Engineer: The target is small ribosomal subunit protein bS6 from Chlamydiota: MKKQKKQLYEGMFIISTHLSEDARNHALKRVTSKIETFDGKTEKVIEMGRKKLAYEIRMHKEGYYYLIYFNADTNILAELQREFHLNEDLLRFVLEKTDRVLESLEFKKLVETEG

The starting minibinder is: QEEEEEEEEERQEKFLLELLRALRAAYDEIKEEAEEKGLSEEEINEILEERFEGEVEKLMKKAYEEEAEQ

Structure prediction before any mutation:
């Protein structure tokens, strides 16, 4: 039997704004830890910030958006999705195959320094 | 009521997928243009961030228009 091929995935995760900052960071850590539990490897986490939702979800009109790139075997995706669906701190998520990490993507909302 | 919840979940998932794909497409367009113009990574990120906010607004407006035209 051949070793299963890893695939690069891109995931967008929305975490509840009703959590404290510490609880939100723990919720994010739980997401990346679950990926590693299934023998995946997190490549990059991009914090996109607090944004409006297109539709209200569980009394939320906003959420914290995260973009996570990770490598995982294709055969564990369904199990990962099941685990994420059970995570009550995640308002929503989607996963999709991708061919590259968006390397230069960082979201900065602070006033730019002229210079 | 259960059907309404499933429809809302599908709409939100569709919205997120469209947003994810729009972000990737915008990144590809801006990266190509930035290489031609020699933009810095900070300039590229500013453009991408503005584009992402615009895509969110566009997709929300599209969702409202689809509902109103029914």

Analyst: All structures and binding effects here are computed and would need confirming by experiment.

Engineer: What does E9L+Q12G+M60G+Y64R do to the binder? E9 touches target R92, Q12 target I57 and R92, and M60 target A54, while Y64 has no steady partner.

Analyst: It is expected to enhance affinity and becomes the current lead. L9 meets target H85, and R64 hydrogen-bonds to the backbone of target A54. That bond may outweigh the packing lost with the glycines, though no substitution is isolated.

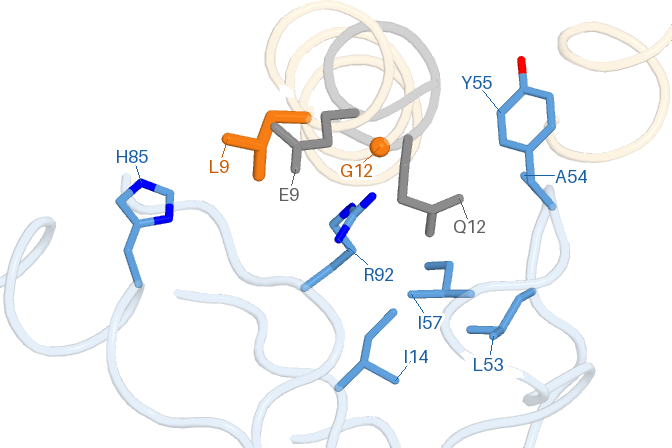
Q12G and E9L near target Y55, I57, H85 and R92, with old side chains gray, new ones orange and target residues blue. Throughout, dashed lines are the polar contacts of just the one model drawn; the description keeps to bonds found in a majority of the models.

Engineer: And Y27H+N45T+F52Y+E53R? On the target, Y27 touches L102, N45 bonds to the S104 and E106 backbone, F52 sits against M12, M48, K51 and F107, and E53 pairs with K51.

Analyst: Predicted affinity decreases sharply. No reliable pose emerges, but arginine may repel target K51, and threonine may fall short of the backbone.

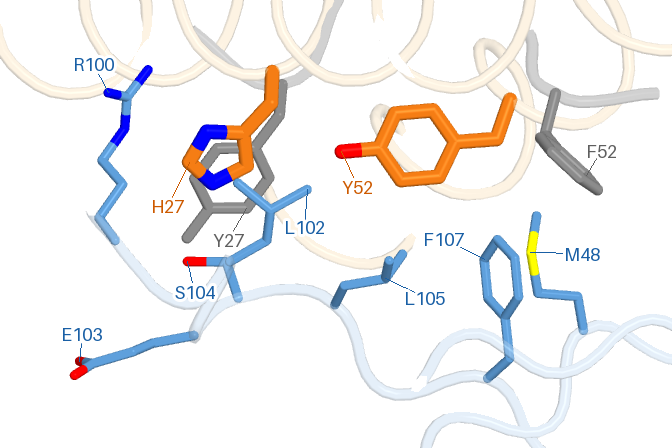
F52Y and Y27H near target M48, L102 and F107.

Engineer: What about F15V+L20M+Y27L? The old residues touch target A54, E10 and L102, respectively.

Analyst: Predicted affinity is essentially unchanged, so the current lead stays. V15 shifts to target Y55, and M20 adds target G11, M12, L67 and V94. Lost hydrogen bonds to target S104 may offset that packing.

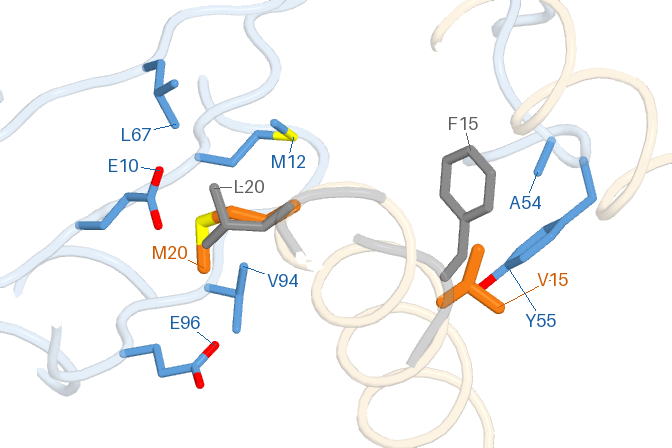
L20M and F15V near target E10, M12, Y55 and V94.

Engineer: In E49D+E53Q+R64P, the old residues hold target F107 and K108, target K51, and target A54, respectively. How does it fare?

Analyst: It comes out behind in the prediction. D49 takes over the salt bridge to target K51, but the backbone bonds to target K108 and A54 disappear, a likely cost. Proline may also distort the helix.

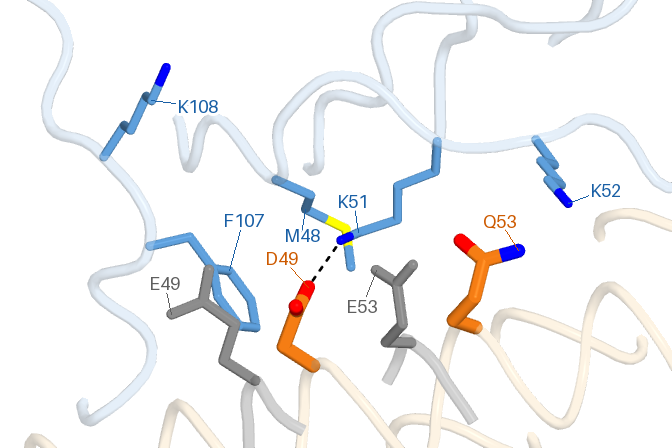
E49D and E53Q near target K51, F107 and K108.

Engineer: How about E13H+L16W+E49Y? E13 only grazes the target, L16 nestles among target M12, I14 and R92 to V94, and E49 holds target F107 and K108.

Analyst: This mutant is expected to reduce affinity. W16 hydrogen-bonds to target Y55 but leaves target M12 and F93, while Y49 loses the target K108 bond. Tryptophan may be too bulky for leucine's site.

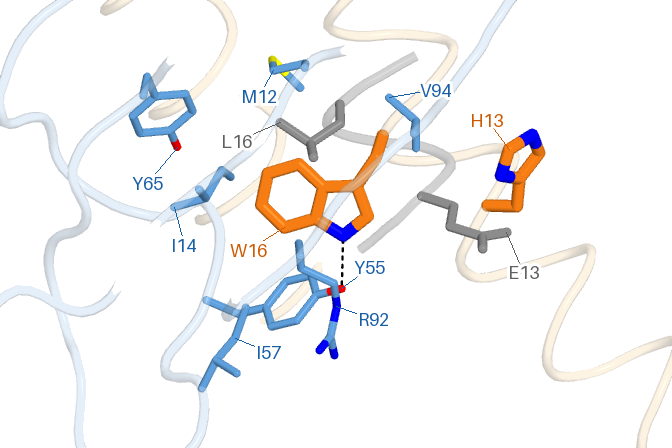
L16W and E13H near target M12, Y55 and V94.

Engineer: What happens with E46A+V56I+A63S? E46 has no steady partner, V56 brushes target K51, K52 and Y65, and A63 grazes target A54.

Analyst: It comes out about level in the prediction and is not kept. I56 fits more closely against those three and target L53, but R64 loses its bond to target A54, perhaps cancelling the gain.

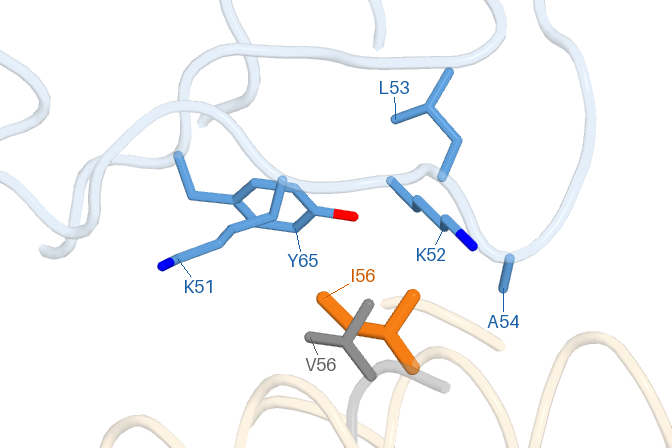
V56I near target K51, K52, L53 and Y65.

Engineer: And L16E+R21W+R24Q? L16 covers the patch around target M12 and V94, while R21 and R24 form salt bridges with target E96 and E10.

Analyst: It falls far behind in the prediction, without a dependable pose. Putting a charge on a greasy patch while removing two salt bridges is a plausible cause.

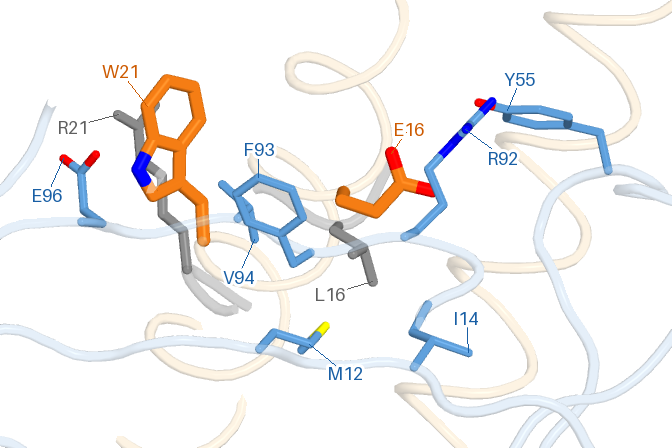
L16E and R21W near target M12, I14, V94 and E96.

Engineer: What of L23V+D28E+A63D? L23 rests on target L105, D28 pairs with target R100, and A63 skims target A54.

Analyst: Predicted affinity decreases. E28 keeps the salt bridge and D63 hardly reaches target Y55. V23 switches to target M48 and F52 loses target M12, so the smaller valine may unsettle the hydrophobic packing.

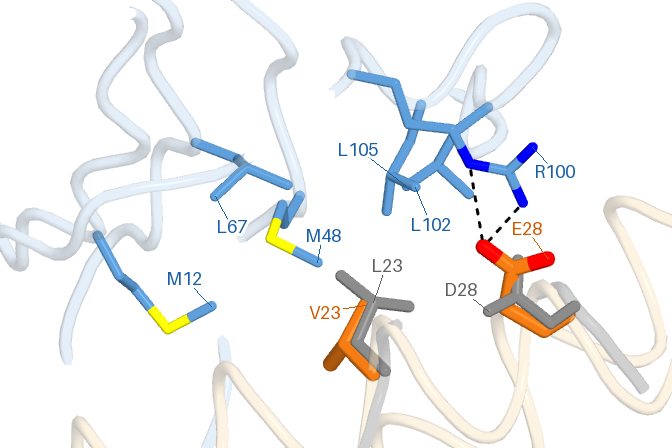
L23V and D28E near target M48, R100 and L105.

Engineer: How does L17F+L20E+E49R do? L17 lies against target V94 and E96, L20 against target E10, and E49 holds target F107 and K108.

Analyst: It is expected to reduce affinity greatly. E20 puts a negative charge beside target E10, which probably repels it. F17 also loses target V94, R49 lacks the target K108 bond, and R21 no longer pairs with target E96.

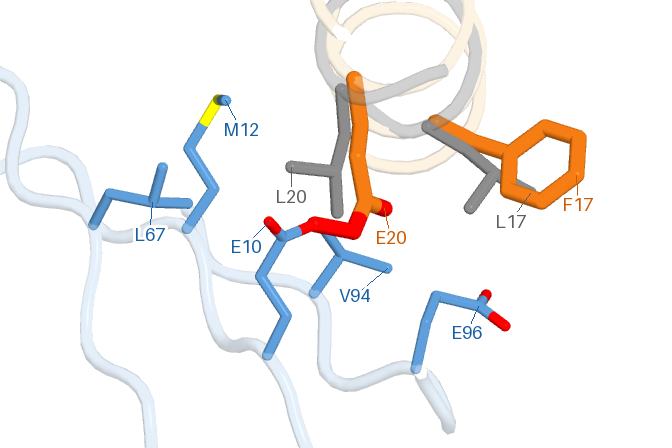
L20E and L17F near target E10, V94 and E96.

Engineer: And F15H+L20W+F52A? F15 touches target A54, L20 target E10, and F52 target M12, M48, K51 and F107.

Analyst: The prediction puts it far behind and gives no trustworthy pose. Alanine may leave a hole where the aromatic ring sat, and tryptophan may crowd position 20.

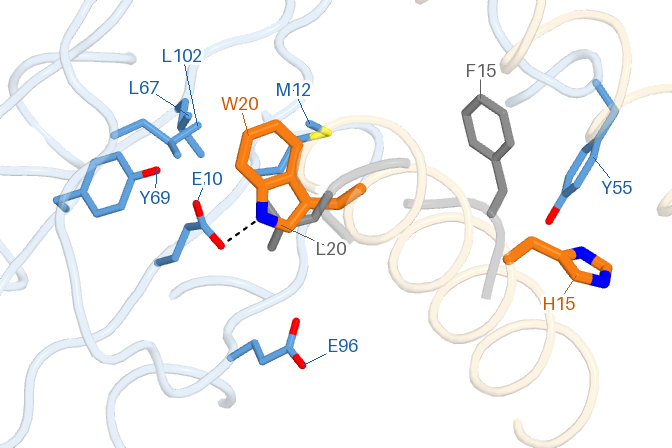
L20W and F15H near target E10, M12 and Y55.

Engineer: What about L17S+V56I+E67L? L17 contacts target V94 and E96, V56 brushes target K51, K52 and Y65, and E67 grazes target Y55.

Analyst: Predicted affinity increases greatly, making this the current lead. S17 hydrogen-bonds to target E96, I56 settles against the residues valine only brushed, and E49 gains a salt bridge to target K51. Binder L67 still only grazes target Y55. The new bonds and packing may act together, but V56I also appears in a neutral mutant, so it cannot be credited alone.

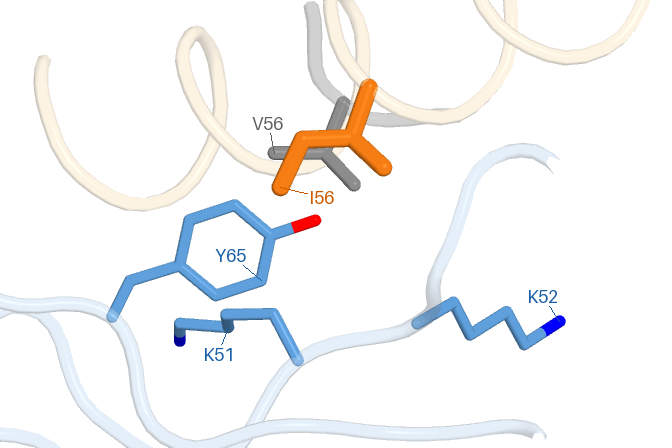
V56I near target K51, K52 and Y65.

Engineer: From there, what does E13Q+S17G+E53K+L67A do? E13 and binder L67 make only glancing contact, S17 bonds to target E96, and E53 pairs with target K51 and K109.

Analyst: Predicted affinity decreases steeply. G17 loses the hydrogen bond and K53 both salt bridges. Lysine beside target K51 is probably unfavorable, consistent with the earlier mutants that remove this acid.

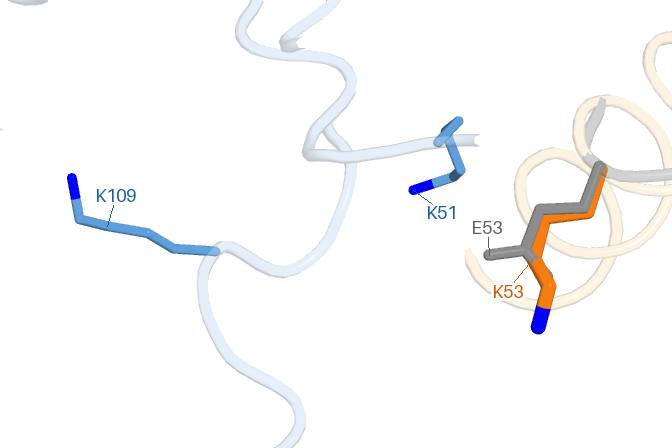
E53K near target K51 and K109.

Engineer: And L9I+L20F+D28N? L9 now touches target R92, L20 sits on target E10 and M12, and D28 pairs with target R100.

Analyst: This mutant comes out far behind in the prediction. F20 reaches more target residues, but I9 loosens, N28 keeps only a hydrogen bond to target R100, and E49 and E53 lose target K109. The lost charge pairs may matter, or the ring may shift the binder.

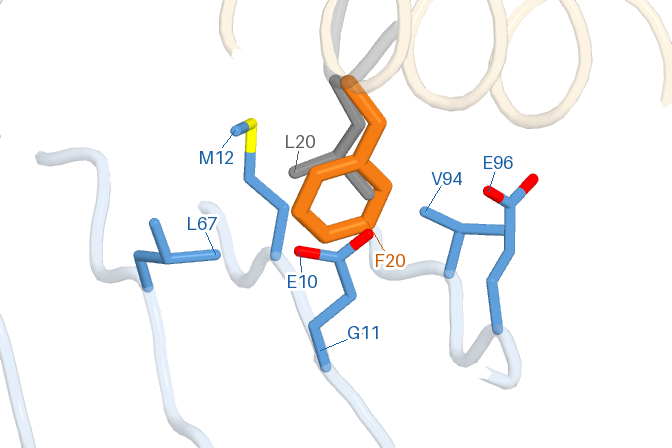
L20F near target E10, M12, L67 and V94.

Engineer: How about E8D+L9D+F52Y? E8 pairs with target R92, L9 leans on it, and F52 lies among target M12, M48, K51, Y65 and F107.

Analyst: It is expected to reduce affinity substantially. D9 takes over the salt bridge, while Y52 touches only target L105 and F107. Its hydroxyl may suit this hydrophobic site poorly, which fits the earlier mutant containing F52Y.

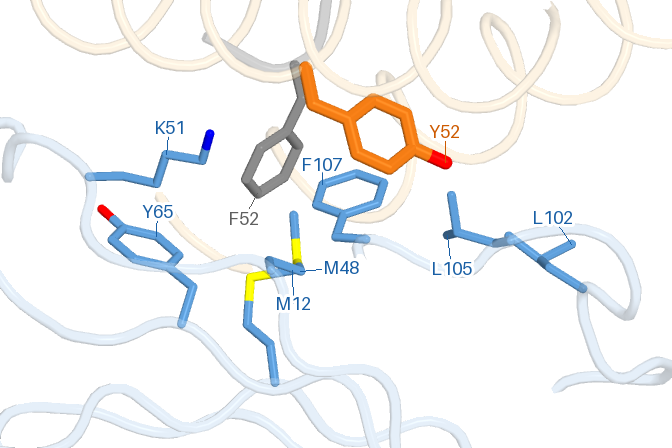
F52Y near target M12, M48, L105 and F107.

Engineer: What happens with L16V+I56M+E57P? L16 covers target M12, I14 and R92 to V94, I56 meets target K51, K52 and Y65, and E57 skims target K52.

Analyst: A large decrease in affinity is predicted. V16 loses target I14 and F93, and M56 loses target K51. Valine is probably too short, and proline may kink the second helix.

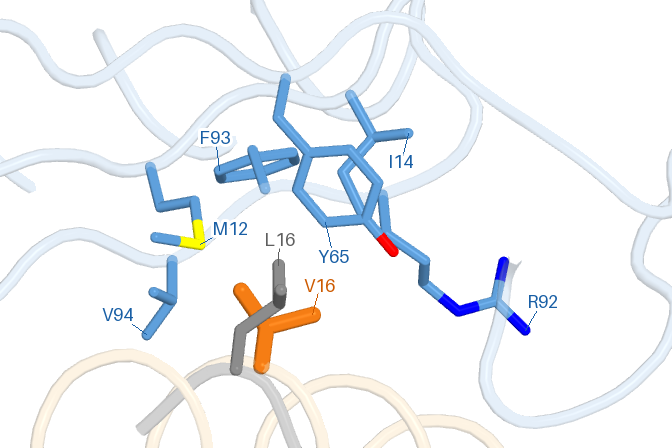
L16V near target M12, I14, F93 and V94.

Engineer: And E10R+R11V+L39W? Binder E10 and loop residue L39 have no steady partners, and R11 only brushes target Y55.

Analyst: It comes out ahead in the prediction and becomes the current lead. The new side chains add no contacts, and only a backbone hydrogen bond from E8 to target Y55 appears, so the contacts do not readily explain the gain.

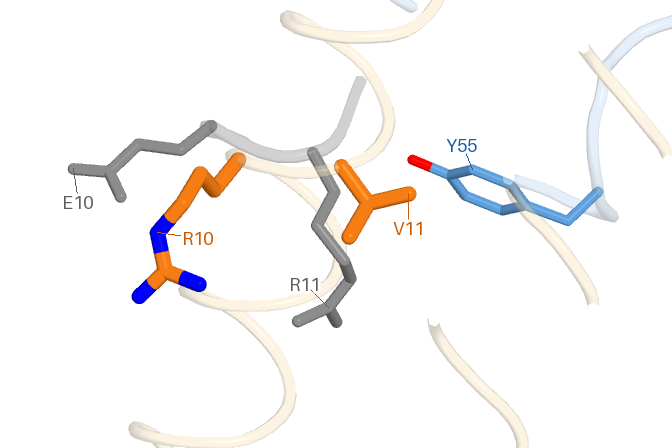
R11V and E10R near target Y55.

Engineer: Which design is best overall?

Analyst: The one carrying E9L+E10R+R11V+Q12G+L17S+L39W+V56I+M60G+Y64R+E67L, which is far ahead of the start in the prediction and has a confidently modelled interface: QEEEEEEELRVGEKFLSELLRALRAAYDEIKEEAEEKGWSEEEINEILEERFEGEIEKLGKKAREELAEQ

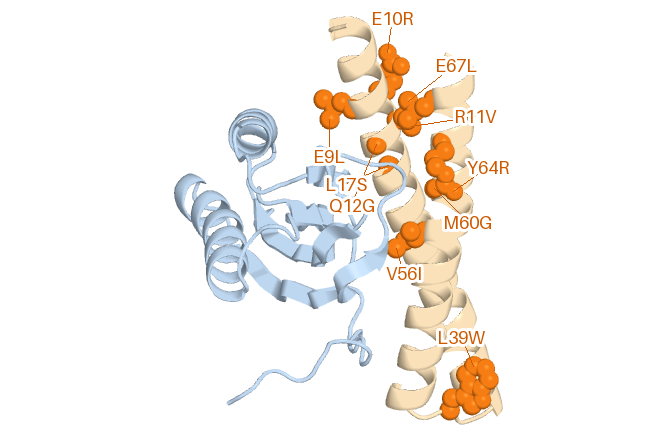
The final complex, with the target pale blue, the binder pale orange and changed side chains as orange spheres.

Engineer: What does this target want from a binder?

Analyst: The predictions favor a hydrophobic center of well-fitted side chains: leucine at 16 on target M12, I14 and V94, leucine or perhaps methionine at 20, and phenylalanine at 52 among target M12, M48, Y65 and F107. Isoleucine at 56 extends that packing.

Around it, they favor acids at 49 and 53 facing target K51, an acid at 28 facing target R100, and arginine at 24 facing target E10. N45 and R64 bond to the target backbone, and S17 to target E96.

They disfavor acids or large aromatics at 16 and 20, valine at 16, tyrosine or alanine at 52, positive charge at 49 or 53, and proline in the second helix. Each preference is inferred from substitutions made in groups.